The starting design is a 92-residue minibinder against the probable septum site-determining protein MinC from Clostridia.

Target sequence: MASEIICIKGIKNGLLICLDSSRDIEELKANLKAKIESAKGFFSGARFAFHFSAQPLSSSEQQELRQICCQHGLIPDDNIQMPQRTSPSSGIKHTSQAIPVSRGVLEEEMEQATMLVEHSVRSGQKVQFDGNVVILGDVNPGAEIIASGHIVVMGSLRGIAHAGLGGFEEATIMAYNLQPTQLRIANKIARAPEQELRRRSYPEIAYISHGQIVIERYRPSRPLAKSG

Starting binder sequence: HKKKKIAIVEFIFEGKEYKIKAPVEEDNNIEIYDDDGELYTLKAVYVFYDENGNKYIIGIALNEETYRALVIIKKNGKEVFKQKLFYLVEEQ

The two are predicted to dock like this:
Amino acid sequence: MASEIICIKGIKNGLLICLDSSRDIEELKANLKAKIESAKGFFSGARFAFHFSAQPLSSSEQQELRQICCQHGLIPDDNIQMPQRTSPSSGIKHTSQAIPVSRGVLEEEMEQATMLVEHSVRSGQKVQFDGNVVILGDVNPGAEIIASGHIVVMGSLRGIAHAGLGGFEEATIMAYNLQPTQLRIANKIARAPEQELRRRSYPEIAYISHGQIVIERYRPSRPLAKSG
Amino acid sequence: HKKKKIAIVEFIFEGKEYKIKAPVEEDNNIEIYDDDGELYTLKAVYVFYDENGNKYIIGIALNEETYRALVIIKKNGKEVFKQKLFYLVEEQ
């Protein structure tokens, strides 16, 4: 049912403001104003374009609507469009230049052992290892993984994972489907509801940034943002 | 009447701890897409000023299918914080 008269879509390069162009212009103006005001200036300075559900409004009607947006600090930009699909940043080039490598004198390499678990970890099972842990399988609800280093789950992480046991704040937790009941990295904790979640289409990495556990899409060709 | 769900989002910004509530069932048709194309719905906006008169706007957007919150903070109109976090749900 098309009960939505105005929908605002915030995307990378601005706002796409979708309007039900079958509605009366005064109704559109009132609803547009109300919706922009409900965002309390969150979009001020953003560029925008209109998208009409049916026939475009007349040029004079579009100008009236544009004026309302401009009065709230929005900037017209008719080049705003919905991205057609989400893809990894396609600007990734293979490295075509040698990357200078610092002499290892300033790098202290601390090789931790890595335990490879070639099966899923089931409810009631616990894996604890002084080092890194890699699971080739799923970590089911009710299972626990504890590592002094990093944890990598090549499947769904739905149980509890504790990386960086002993205070290693640079530890990371990575999974193809990151749906844990609880994560810990060093002494920081993050929890999610135990309810079943929908699967994601890309792997994610959790790490400490600015004193909290944050989540990013894992991108092999990009360094982690602002480690804390 | 049916209980309402409240999302609790906790984070640290500029050395201060925040615990912010957002109504999960708010539907204002304001959508935010992150850089990966994941869809969030803006659920709450908070505005405050610091001692120096800087204006902060905190937007809380939720993806209810994945239990992820996108927290965006603008200082004087400029985005200075954007993090994807877990959130917890409480019923009132």

The binder sits across two regions of MinC. Its residues 29 to 33 pair, backbone to backbone, with the target strand carrying I8 and G10, beside a hydrophobic patch at target F42 and F43. Farther along, binder K84 pairs with the backbone of target I215, and binder F86 lies among mostly nonpolar side chains. All structures and changes in binding described here come from computation, not experiment.

The first mutant changes I to W at position 72 and K to F at position 84. Binder I72 touches target F42, while K84 rests against target I215 and forms a salt bridge with E204. Predicted binding is reduced. The tryptophan still meets F42, but the phenylalanine keeps only the backbone hydrogen bond, so the cost may lie in the lost lysine contacts or in the added bulk.

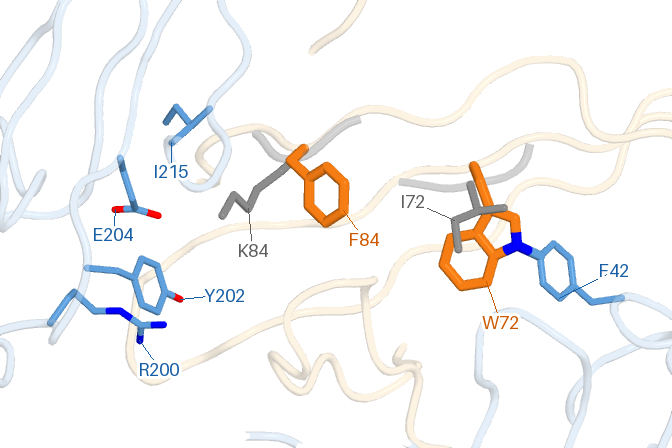
K to F at position 84 and I to W at position 72, with old side chains gray, new ones orange and target residues, including F42, E204 and I215, blue. These views use one predicted model apiece and draw its polar contacts as dashes; the description keeps to bonds found in a majority of the models.

The next mutant makes K to E at position 84 and Y to R at position 87, where the tyrosine only grazes target R191 and P193. It is expected to be a far weaker binder than the start. The model cannot place it reliably, though repulsion between the new glutamate and target E204 is a plausible contributor.

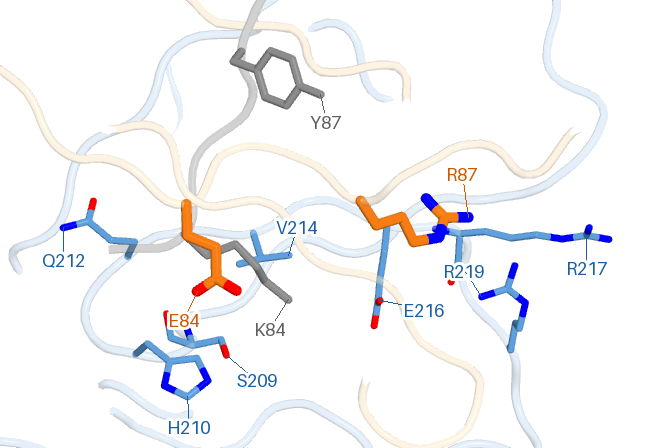
K to E at position 84 and Y to R at position 87, with target V214, E216 and R217.

In the paired strand, I to V at position 30 accompanies Y to E at position 33. The isoleucine touches target I8, K35 and F43, and the tyrosine lies against target I11 and M82. The predicted effect is strongly negative, and no dependable arrangement emerges. Both edits remove nonpolar surface that probably supports the pairing.

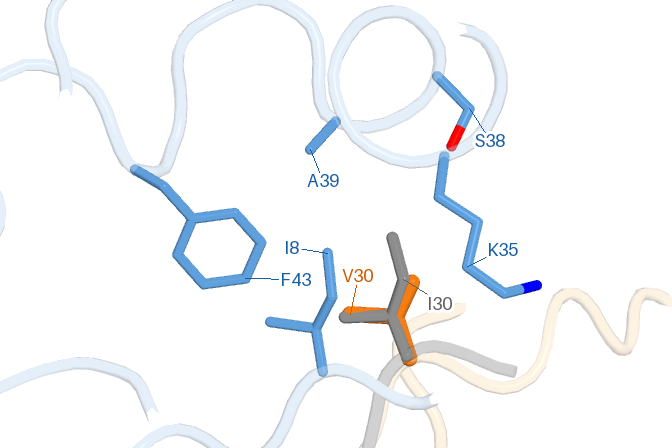
I to V at position 30, with target I8, K35 and F43.

Another mutant combines R to H at position 68 with F to L at position 86. The arginine bonds to target E204 and the backbone of L178; the phenylalanine nestles among target L178, P180, L183, A190, A192 and I215. Predicted binding falls sharply, leaving the complex uncertain. Histidine may lack the necessary reach and charge, and leucine may fill the hydrophobic site less well.

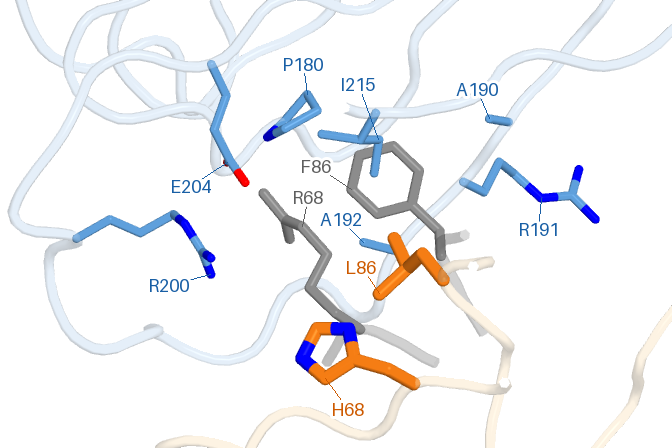
F to L at position 86 and R to H at position 68, overlaid on the earlier pose, with target P180, E204 and I215.

Two loop edits follow, N to E at position 29 and E to D at position 65. The asparagine touches target E4 and C7, and the original glutamate forms a salt bridge with target R198. This mutant comes out far behind in the prediction, without a reliable placement. A new negative charge near target E4 could be unfavorable, as could the shorter side chain at position 65.

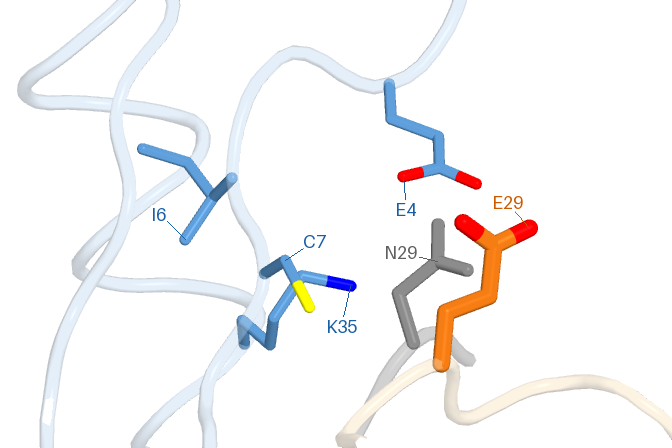
N to E at position 29, overlaid on the earlier pose, with target E4 and C7.

Still working from the start, E to S at position 31 joins E to T at position 65. The first glutamate lies along target C7 and K9, and the second pairs with target R198. The mutant is expected to be a weaker binder. Serine preserves the strand pairing but loses C7, while threonine touches R198 without a salt bridge, suggesting that side chains add something beyond the backbone bonds.

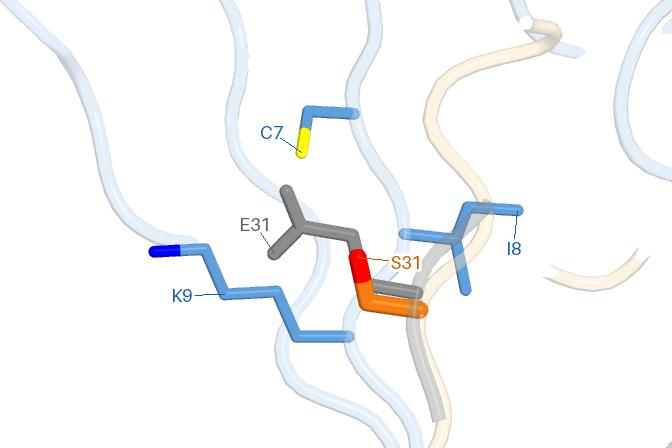
E to S at position 31, with target C7, I8 and K9.

The edits E to N at position 65 and I to V at position 72 alter the residues touching target R198 and F42, respectively. Predicted binding is greatly reduced. There is no trustworthy structure to inspect, but asparagine may disturb its loop, or valine may cover F42 less fully.

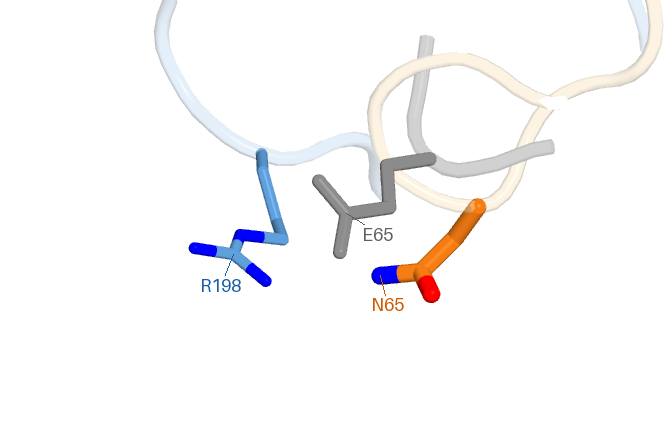
E to N at position 65, overlaid on the earlier pose, with target R198.

Next come E to M at position 38 and L to K at position 88. The glutamate bonds to target R200 and Y202, and the leucine touches target R191 and A192. Predicted binding is essentially unchanged, so the start remains the best design so far. Methionine rests against Y202 and lysine against R191. The salt bridges from binder positions 38, 65 and 84 all disappear, which suggests that they are not indispensable and that their loss alone does not explain the earlier setbacks.

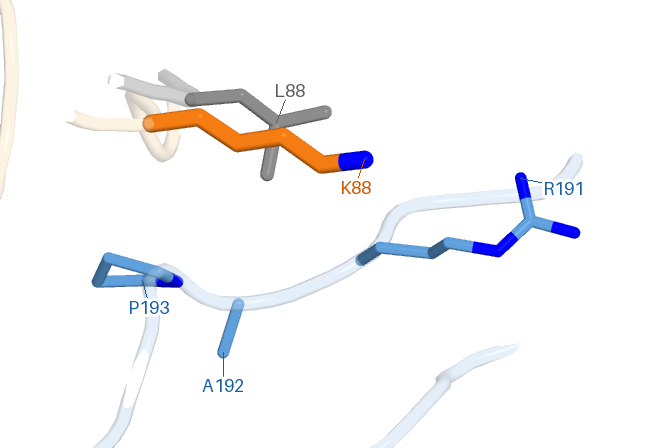
L to K at position 88, with target R191, A192 and P193.

A further mutant has Y to W at position 33 and L to I at position 42. The tyrosine contacts target I11 and M82, while the leucine just brushes target F42. The predicted effect is large and negative. Tryptophan exchanges M82 for target K9, the new isoleucine meets target F42 and F43, and binder I30 loses target I8. The local fit may be disturbed, but these mixed changes do not explain so large a drop.

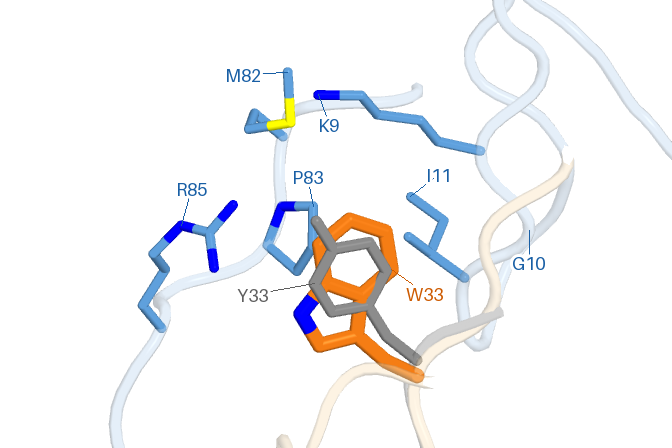
Y to W at position 33, with target K9, I11 and M82.

Returning to the loops, N to S at position 29 is paired with E to D at position 65, replacing the asparagine beside target E4 and C7 and the glutamate beside target R198. This is expected to be a much weaker binder, and its placement is unresolved. Serine is neutral, so repulsion from E4 cannot explain both mutants at these two positions. Their shared aspartate is a suspect, although it is not tested alone.

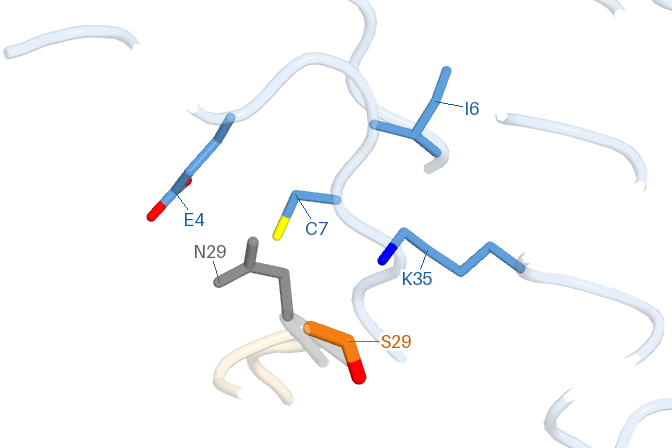
N to S at position 29, overlaid on the earlier pose, with target E4 and C7.

Another pair is N to G at position 29 and Q to G at position 83. The asparagine touches target E4 and C7, and the glutamine touches target V214. Predicted binding is improved, and both edits are carried forward. Binder G29 keeps the backbone bond to target I8, while G83 hardly reaches V214. Binder F81 now meets target H210, and binder L88 meets target P193. Glycine's small size and backbone freedom may let the chain settle differently, though neither edit can be credited separately.

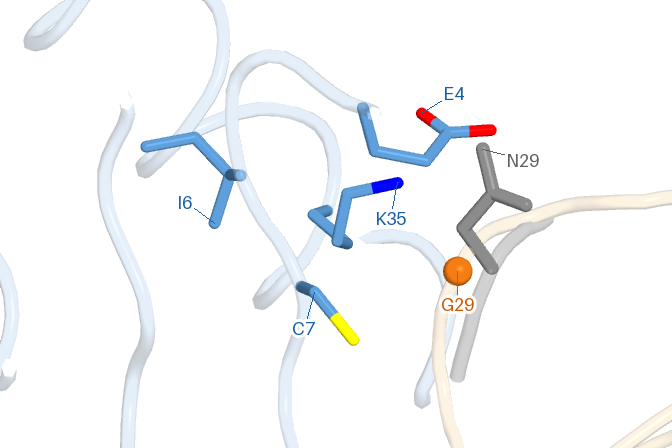
N to G at position 29, with target E4, I6 and C7.

On this background come G to D at position 37 and Y to E at position 46. Neither original residue has a persistent target contact. The mutant comes out ahead in the prediction and becomes the best design so far. The new residues make no lasting contact either. Binder D27 no longer sits close to the like-charged target E4, and added negative charge might suit the target's lysines and arginines, but the cause is unclear.

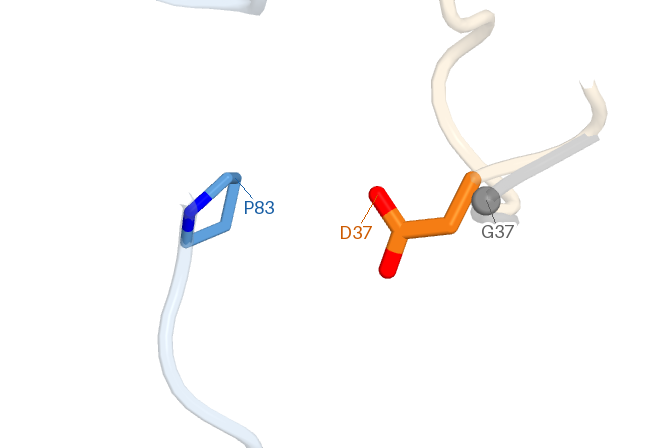
G to D at position 37, with target P83.

The following mutant carries E to I at position 31 and F to D at position 86. The glutamate touches target C7 and forms a salt bridge with K9, and the phenylalanine occupies the site around target P180, L183 and I215. Predicted binding is reduced against the best design so far. The binder shifts, with isoleucine keeping only the backbone bonds and aspartate finding no consistent partner. A small charged group probably suits that hydrophobic site poorly, though the other edit may contribute.

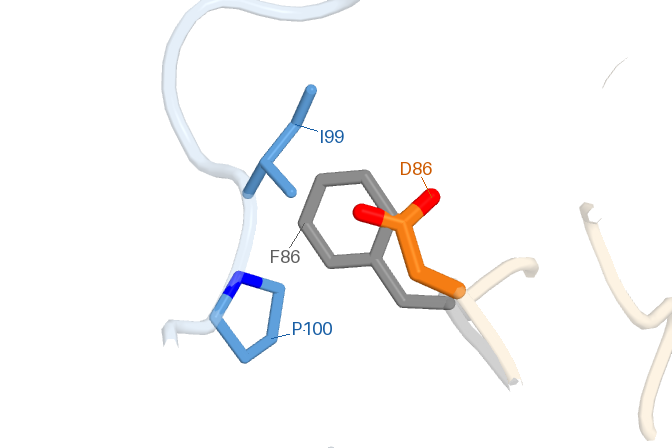
F to D at position 86, with the earlier binder overlaid on the new pose and target I99 and P100 drawn.

The edits I to Y at position 32 and F to W at position 81 enlarge two side chains. The isoleucine touches target F42, and the phenylalanine touches target H210 and V214. This mutant comes out far behind in the prediction. Tyrosine adds target G10, and tryptophan adds target Q212 and a hydrogen bond to H210, while binder Y33 loses target I11. Crowding is possible, but the contacts give no clear explanation.

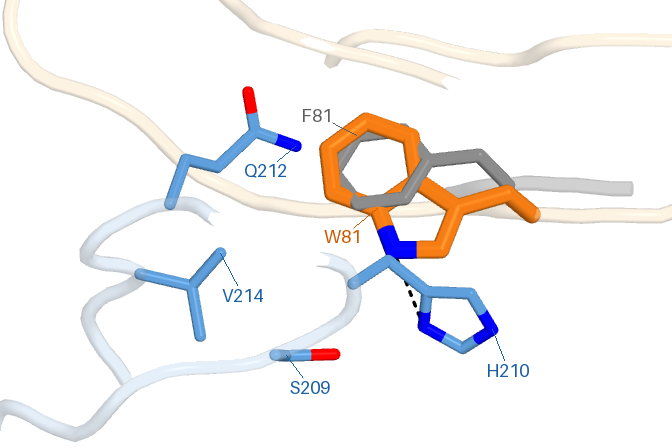
F to W at position 81, with target H210, Q212 and V214.

The edits E to D at position 31 and I to V at position 32 shorten the glutamate facing target C7 and K9 and the isoleucine facing target F42. Predicted binding is greatly reduced. Aspartate retains the backbone bonds and the K9 salt bridge but loses C7, and valine moves to target F43. Side-chain length therefore seems to matter here even when charge is conserved.

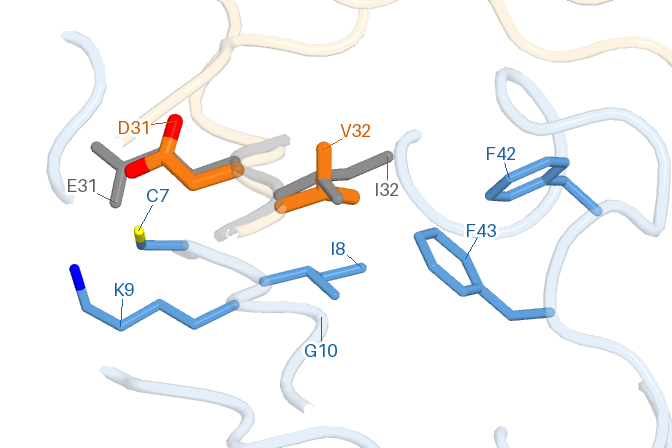
E to D at position 31 and I to V at position 32, with target C7, K9, F42 and F43.

Another mutant makes Y to F at position 18 and T to Q at position 41, where neither residue consistently touches MinC. The predicted effect is positive, and both edits are kept. The replacements also lack steady contacts, but binder E38 gains a salt bridge with target R200, and binder E31 and K74 settle against target K9 and F42, respectively. The benefit is presumably indirect, perhaps a small adjustment of the binder's strands.

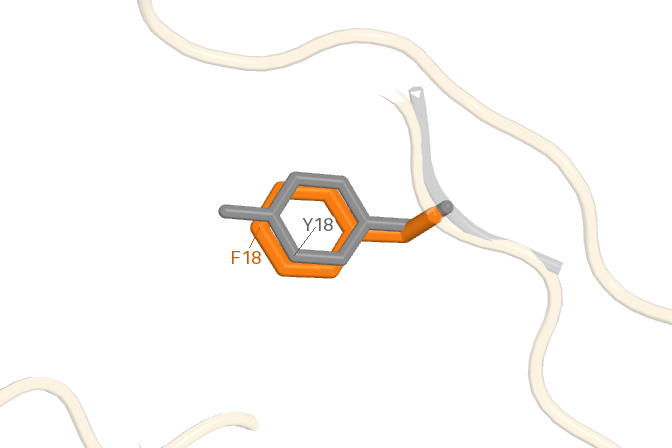
Y to F at position 18, with no target residue near enough to draw.

This is the best design overall, and it is expected to be a far stronger binder than the start, with a confidently modelled interface. It carries F18, G29, D37, Q41, E46 and G83.

Final binder sequence: HKKKKIAIVEFIFEGKEFKIKAPVEEDNGIEIYDDDDELYQLKAVEVFYDENGNKYIIGIALNEETYRALVIIKKNGKEVFKGKLFYLVEEQ

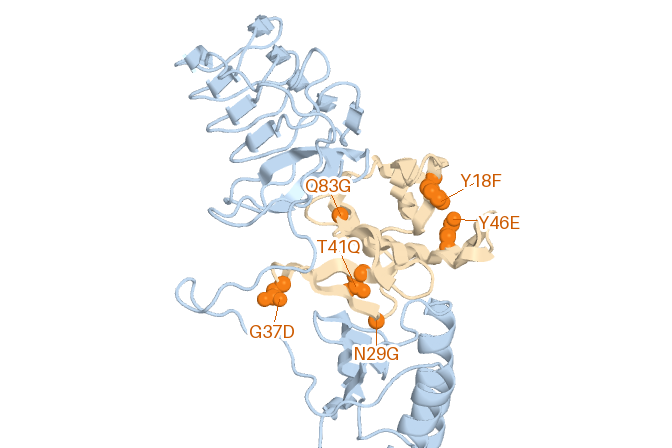
The final complex, with the target pale blue, the binder pale orange and side chains that differ from the start as orange spheres.

For this target, the predictions favor backbone pairing in two places: binder positions 29, 31 and 33 with target I8 and G10, and binder position 84 with target I215. Along the first, they favor keeping binder I30 and I32 against the target's F42 and F43 patch, a full-length glutamate at position 31 for target C7 and K9, and tyrosine at position 33 for target I11 and M82. Nonpolar binder V45, I57 and I72 also cover target F42. In the second region, they favor phenylalanines at positions 81 and 86, with the long, positive R68 reaching target E204, and with binder K84 and E65 left as they are.

Because the edits come in pairs, these individual preferences remain inferences. The predictions generally disfavor shrinking, enlarging or charging the central hydrophobic residues. Their gains come from glycines at positions 29 and 83 and from edits outside the direct interface, which leave those central side chains in place.